# Designing a minibinder for a heavy-metal chelation domain

How can a small helical protein grip a surface crowded with arginine and lysine? These side chains combine charged tips with long hydrocarbon stems, and here they lie among aromatic, aliphatic and a few acidic residues. The site belongs to a heavy-metal chelation domain-containing protein from Pyrodictiaceae. All structures and binding changes below come from computation, not experiment.

Target: MGEKDYWLRLARALRSELDSSLRSWAGLPVVDYFIGFQYAYVQLEGGWCGVAAAPYWSGRRHEPLAEALEDATPRMLARLVEKTANSLAASLALAAVNAATNAWIECTTEPGIEFGLDALDLVKSGSGTVILVGYMAPIARKLRKMGYKVYVTELERRLVAKASIDGFPVIGGLELEHVAANADMFVVSGAALIDPPSLFPLLESARSAEIVLVGASSSFHPRIAWRLSASIVAGIYIDRTVCSYVRRAVAQGGGPYMVERSWGVRLVKWAAARQS

Starting binder and first lead: MSPELRAVLDEYAREFAALRRRHNRKARRAGRPFDYAAFAEEYLRLVIRQYRRARAAQKRNGDGEELDEIIDLLFP

## 1. Arg45→Asp

Q: Binder Arg45, in helix 2, has no lasting target contact. Does reversing its charge matter?

A: The calculation sees little difference. Asp45 also finds no partner, and the start remains the current lead.

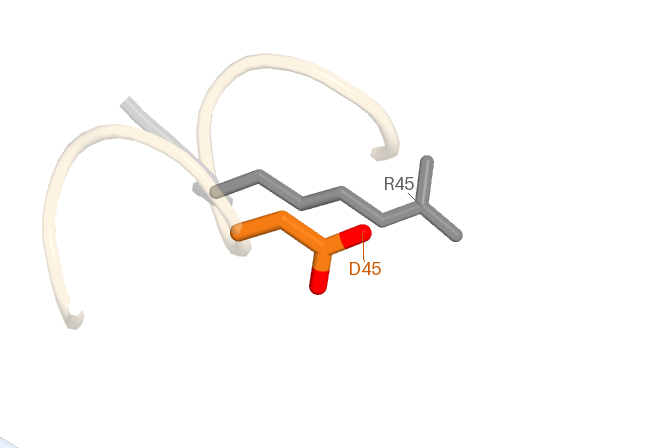
Arg45→Asp, with the old side chain gray and the new orange; target residues, blue elsewhere, are too distant to appear. The close-ups each come from a single predicted structure, whose polar contacts are dashed; a bond that most other predictions lack is treated as absent in the text.

## 2. Arg20→Ser + Tyr51→Val + Asp72→Val

Q: Arg20 grazes target Gln252 and Gly253. Tyr51 lies against target Lys162, Ile165 and Asp166, hydrogen-bonding to the last. Asp72 touches target Pro138 and pairs with Arg141. What follows from swapping all three?

A: The variant is strongly disfavored by the calculation. No reliable pose emerges; losing Tyr51's broad contact is one plausible cause.

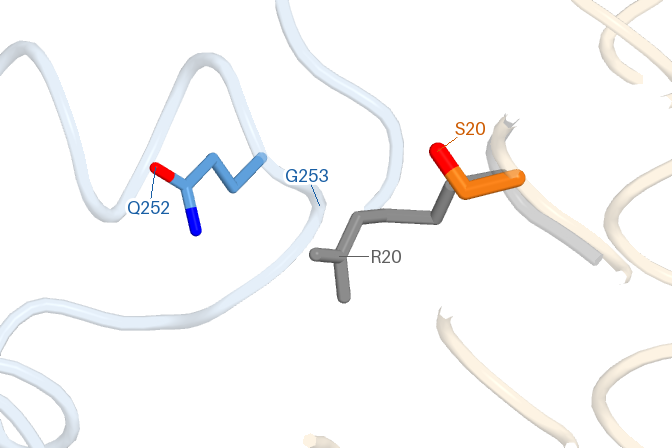
Arg20→Ser, overlaid on the earlier pose, near target Gln252 and Gly253.

## 3. Ala18→Arg + Ala37→Arg

Q: Neither alanine, in binder helices 1 and 2, steadily touches the target. How do arginines fare?

A: They are expected to reduce affinity. Neither gains a partner, so contacts leave this unexplained.

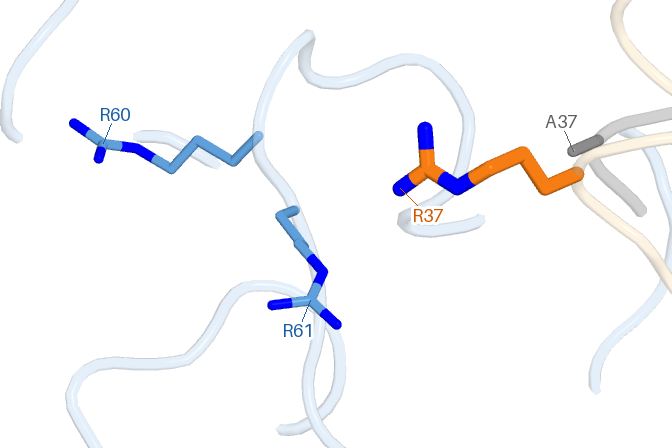
Ala37→Arg near target Arg60 and Arg61.

## 4. Arg20→Thr

Q: From helix 1, Arg20 brushes target Gln252 and Gly253. What does threonine do?

A: Predicted affinity holds level. Thr20 loses that contact, suggesting it contributes little.

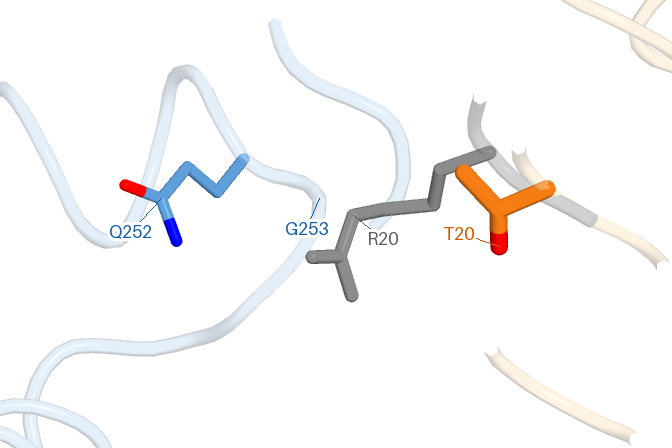
Arg20→Thr near target Gln252 and Gly253.

## 5. Pro76→Gln

Q: The binder's last residue makes a backbone hydrogen bond with target Arg158. What if it becomes glutamine?

A: The modelled interface is about as good. The bond moves to target Gln38, apparently an even trade.

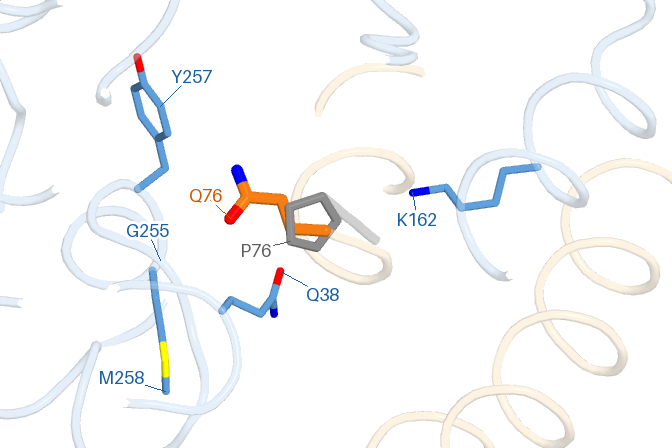
Pro76→Gln among target Gln38, Lys162, Tyr257 and Met258.

## 6. Glu41→Arg + Asp68→Ala

Q: Glu41 and Asp68 form salt bridges with target Arg157 and Arg141, respectively. What happens when both are swapped?

A: Expected affinity falls sharply, and the pose is uncertain. Both acids are gone, and binder Arg41 may repel target Arg157.

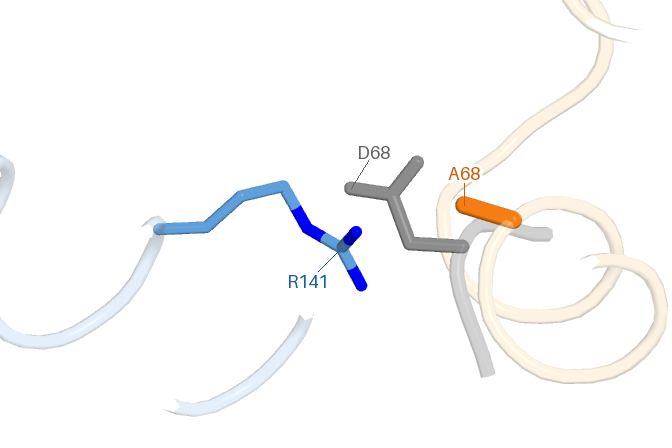
Asp68→Ala beside target Arg141.

## 7. Arg52→Lys

Q: Arg52, in helix 2, rests on target Ile165. How does lysine compare?

A: The calculation has no clear preference. Lys52 keeps the contact, probably through its similar hydrocarbon stem.

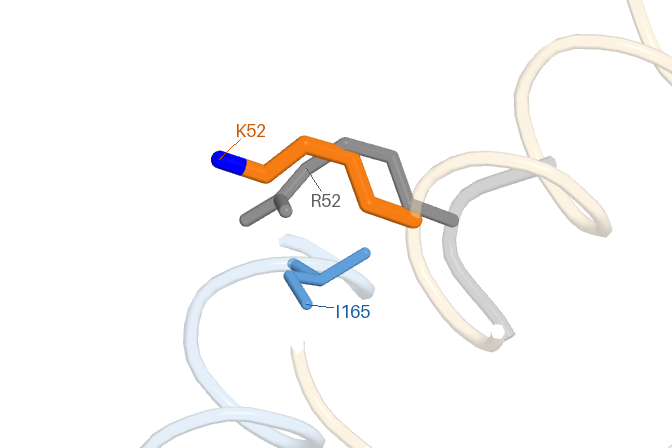
Arg52→Lys beside target Ile165.

## 8. Phe39→Trp + Val47→Arg

Q: Along helix 2, Phe39 meets target Phe37 and Val47 meets target Arg158. What do larger side chains do?

A: The modelled interface deteriorates greatly. Trp39 loses its contact, and binder Tyr43 comes away from both target residues. Arg47 sits against target Arg158, where like charges probably repel.

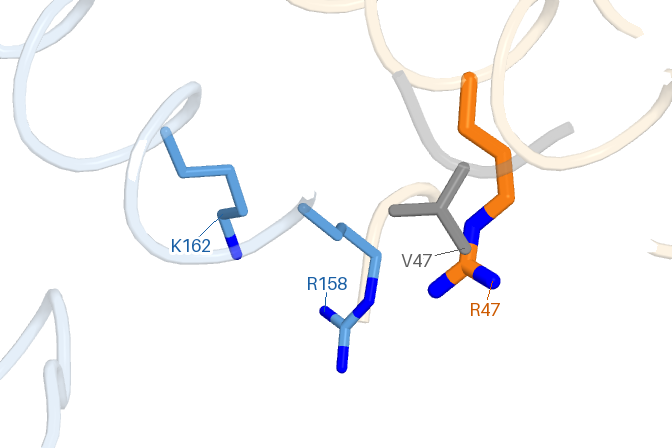
Val47→Arg beside target Arg158 and Lys162.

## 9. Tyr36→Asn + Ala40→Gly + Arg45→Asp

Q: Tyr36 leans on target Phe37 and Tyr56, while Ala40 and Arg45 lack steady partners. How does this helix 2 combination fare?

A: It is favored by the calculation and becomes the current lead. Asn36 retains target Phe37, Gly40 skims both target rings, and Asp45 forms a salt bridge with target Arg157. Binder Glu41, Leu44 and Ile48 also gain contacts. Since Asp45 alone was neutral, the smaller side chains may let the helix settle closer.

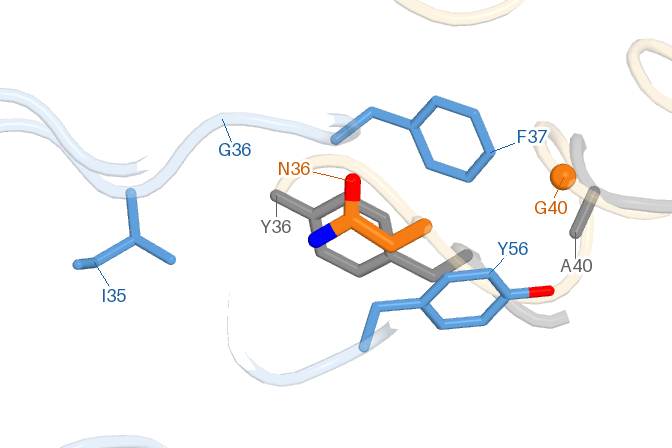
Tyr36→Asn + Ala40→Gly near target Phe37 and Tyr56.

## 10. Glu65→Trp + Asp68→Tyr + Phe75→Trp

Q: In the current lead, Glu65 has no steady partner, Asp68 pairs with target Arg141, and Phe75 makes a backbone hydrogen bond with target Lys162. Do large rings suit these positions?

A: They are expected to reduce affinity substantially. Trp65 and Tyr68 lie against target Arg141, and Trp75 against target Met258 and Arg261. This packing apparently cannot repay the loss of a salt bridge and backbone hydrogen bonds.

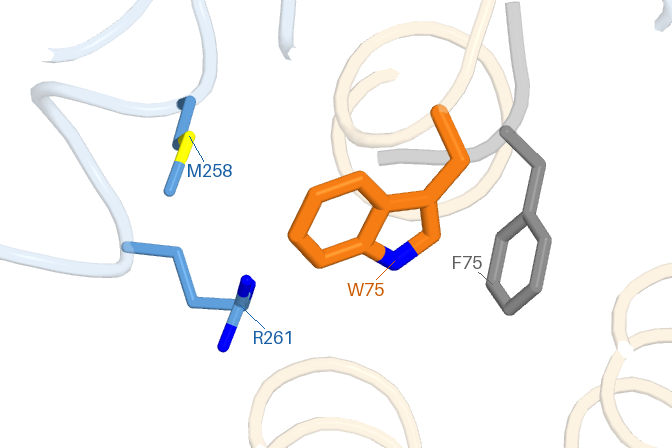
Phe75→Trp near target Met258 and Arg261, with the old binder overlaid on the new pose.

## 11. Phe39→Leu + Tyr43→Asp + Pro76→Glu

Q: Phe39 and Tyr43 touch target Phe37, while Tyr43 and Pro76 hydrogen-bond with target Arg158. What comes of these swaps?

A: The calculation strongly disfavors them. The binder shifts, and although Glu76 pairs with target Arg261, Leu39 and Asp43 disengage. Lost aromatic packing is a likely cause.

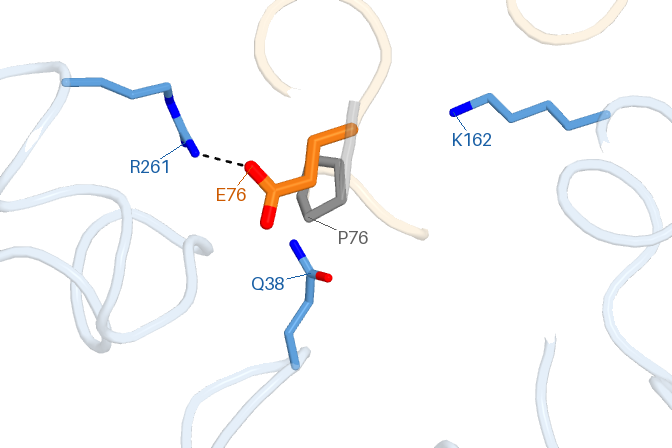
Pro76→Glu among target Gln38, Lys162 and Arg261.

## 12. Phe39→Tyr + Leu74→Tyr

Q: Phe39 contacts target Phe37, and Leu74, in helix 3, contacts target Arg261. What if both become tyrosine?

A: The modelled interface improves, making this the current lead. Both contacts persist, and binder Tyr43 gains a hydrogen bond to target Gln38. Tyr74's ring may suit the flat, charged end of arginine, but neither swap is tested alone.

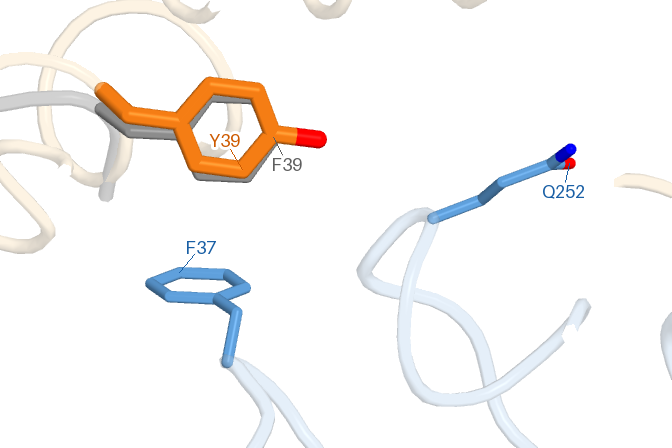
Phe39→Tyr near target Phe37 and Gln252.

## 13. Glu41→Ala + Glu65→Asp

Q: Glu41 holds target Arg157 through a salt bridge and a backbone hydrogen bond, and Glu65 now pairs with target Lys145. What does shortening both do?

A: Predicted affinity drops. Ala41 only grazes target Arg157 and Asp65 has no steady partner, so the lost polar contacts are probably responsible.

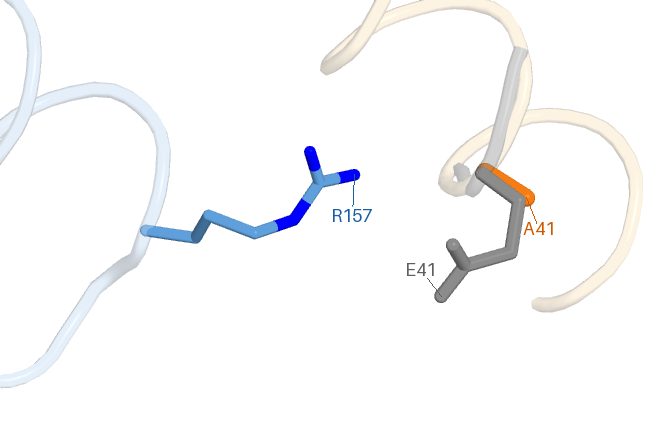
Glu41→Ala beside target Arg157.

## 14. Arg20→Phe

Q: Arg20 now touches target Gln252 and hydrogen-bonds to the backbone of target Ala251. How does phenylalanine compare?

A: This swap is expected to enhance affinity and joins the current lead. Phe20 spreads across target Ala251, Gln252 and Gly253. A flat ring plausibly covers this patch better than flexible arginine or short threonine.

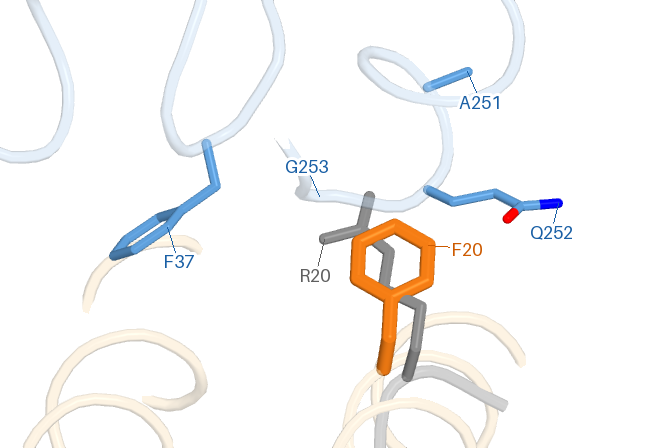
Arg20→Phe among target Phe37, Ala251, Gln252 and Gly253.

## 15. Phe20→Lys + Tyr39→Phe + Leu44→Ala

Q: Phe20 covers that patch, Tyr39 meets target Phe37, and Leu44 spans target Arg157 and Arg158. What happens when all three change?

A: The calculation rates the variant about level, so the current lead stays. Lys20 hydrogen-bonds to the backbone of target Ala251, Phe39 keeps its partner, and Ala44 retains only target Arg157. New contacts, including binder Tyr43 on target Trp57, may offset the lost packing.

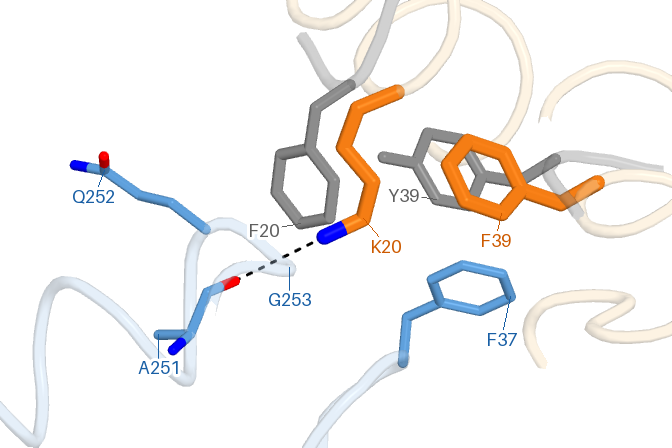
Phe20→Lys + Tyr39→Phe near target Phe37, Ala251, Gln252 and Gly253.

## 16. Glu65→Ala

Q: Glu65, in helix 3, forms a salt bridge with target Lys145. Does removing its charge matter?

A: Expected affinity hardly moves, although the bridge disappears. This points toward Glu41→Ala as the costlier swap in variant 13.

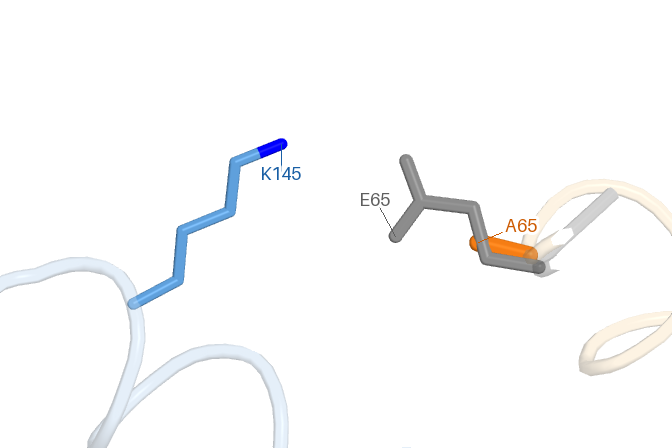
Glu65→Ala near target Lys145.

## 17. Asp72→Asn

Q: Asp72 rests on target Pro138 and pairs with target Arg141. How does a neutral amide fare?

A: The modelled interface neither improves nor deteriorates appreciably. Asn72 keeps the packing without the bridge, perhaps because binder Asp68 still balances the arginine.

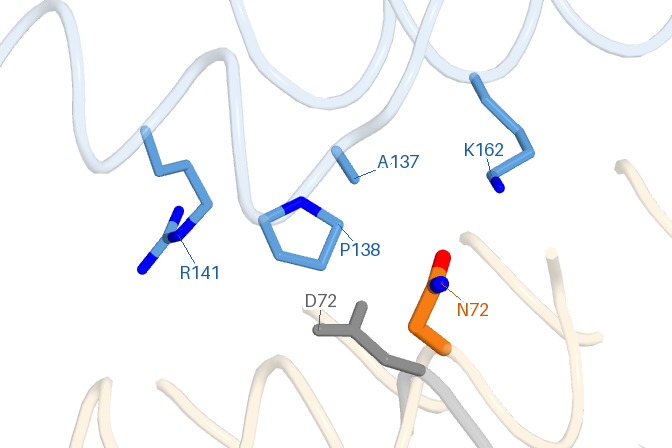
Asp72→Asn among target Ala137, Pro138, Arg141 and Lys162.

## What the predictions favor

Variant 14 is the best overall, strongly favored over the start by the calculation. It carries Arg20→Phe + Tyr36→Asn + Phe39→Tyr + Ala40→Gly + Arg45→Asp + Leu74→Tyr.

Final binder: MSPELRAVLDEYAREFAALFRRHNRKARRAGRPFDNAAYGEEYLDLVIRQYRRARAAQKRNGDGEELDEIIDLYFP

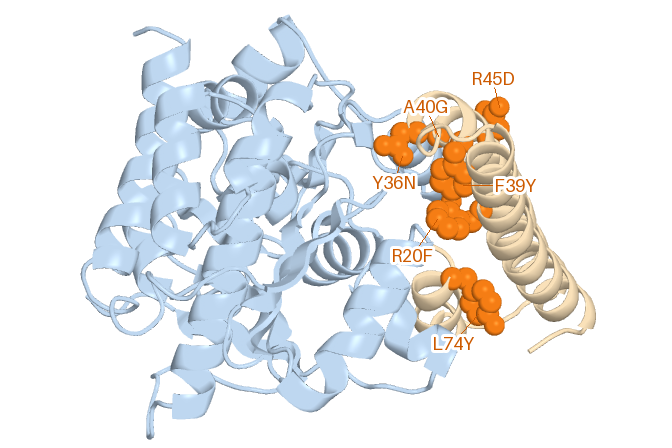
The final complex, with the target pale blue, the binder pale orange and side chains that differ from the start as orange spheres.

The predictions favor acids facing the target's arginines: binder Glu41 and Asp45 at Arg157, and binder Asp68 at Arg141. The charges at binder positions 65 and 72 each appear dispensable.

They also favor well-placed rings. Helix 2 carries much of the interface, with phenylalanine or tyrosine at 39 on target Phe37, Tyr43 on target Phe37, Gln38 and Arg158, and Tyr51 on target Lys162, Ile165 and Asp166. Between these, aliphatic Val47 and Ile48 lie along target Arg158. Small residues at binder positions 36 and 40 and tyrosine at 74 are supported only in combinations, whereas Phe20 helps on its own.

The disfavored variants all combine swaps, so blame is tentative. They suggest avoiding arginine at binder positions 41 and 47, removal of the rings at 39, 43 or 51, tryptophan at 39, and bulky aromatics in place of helix 3's acids.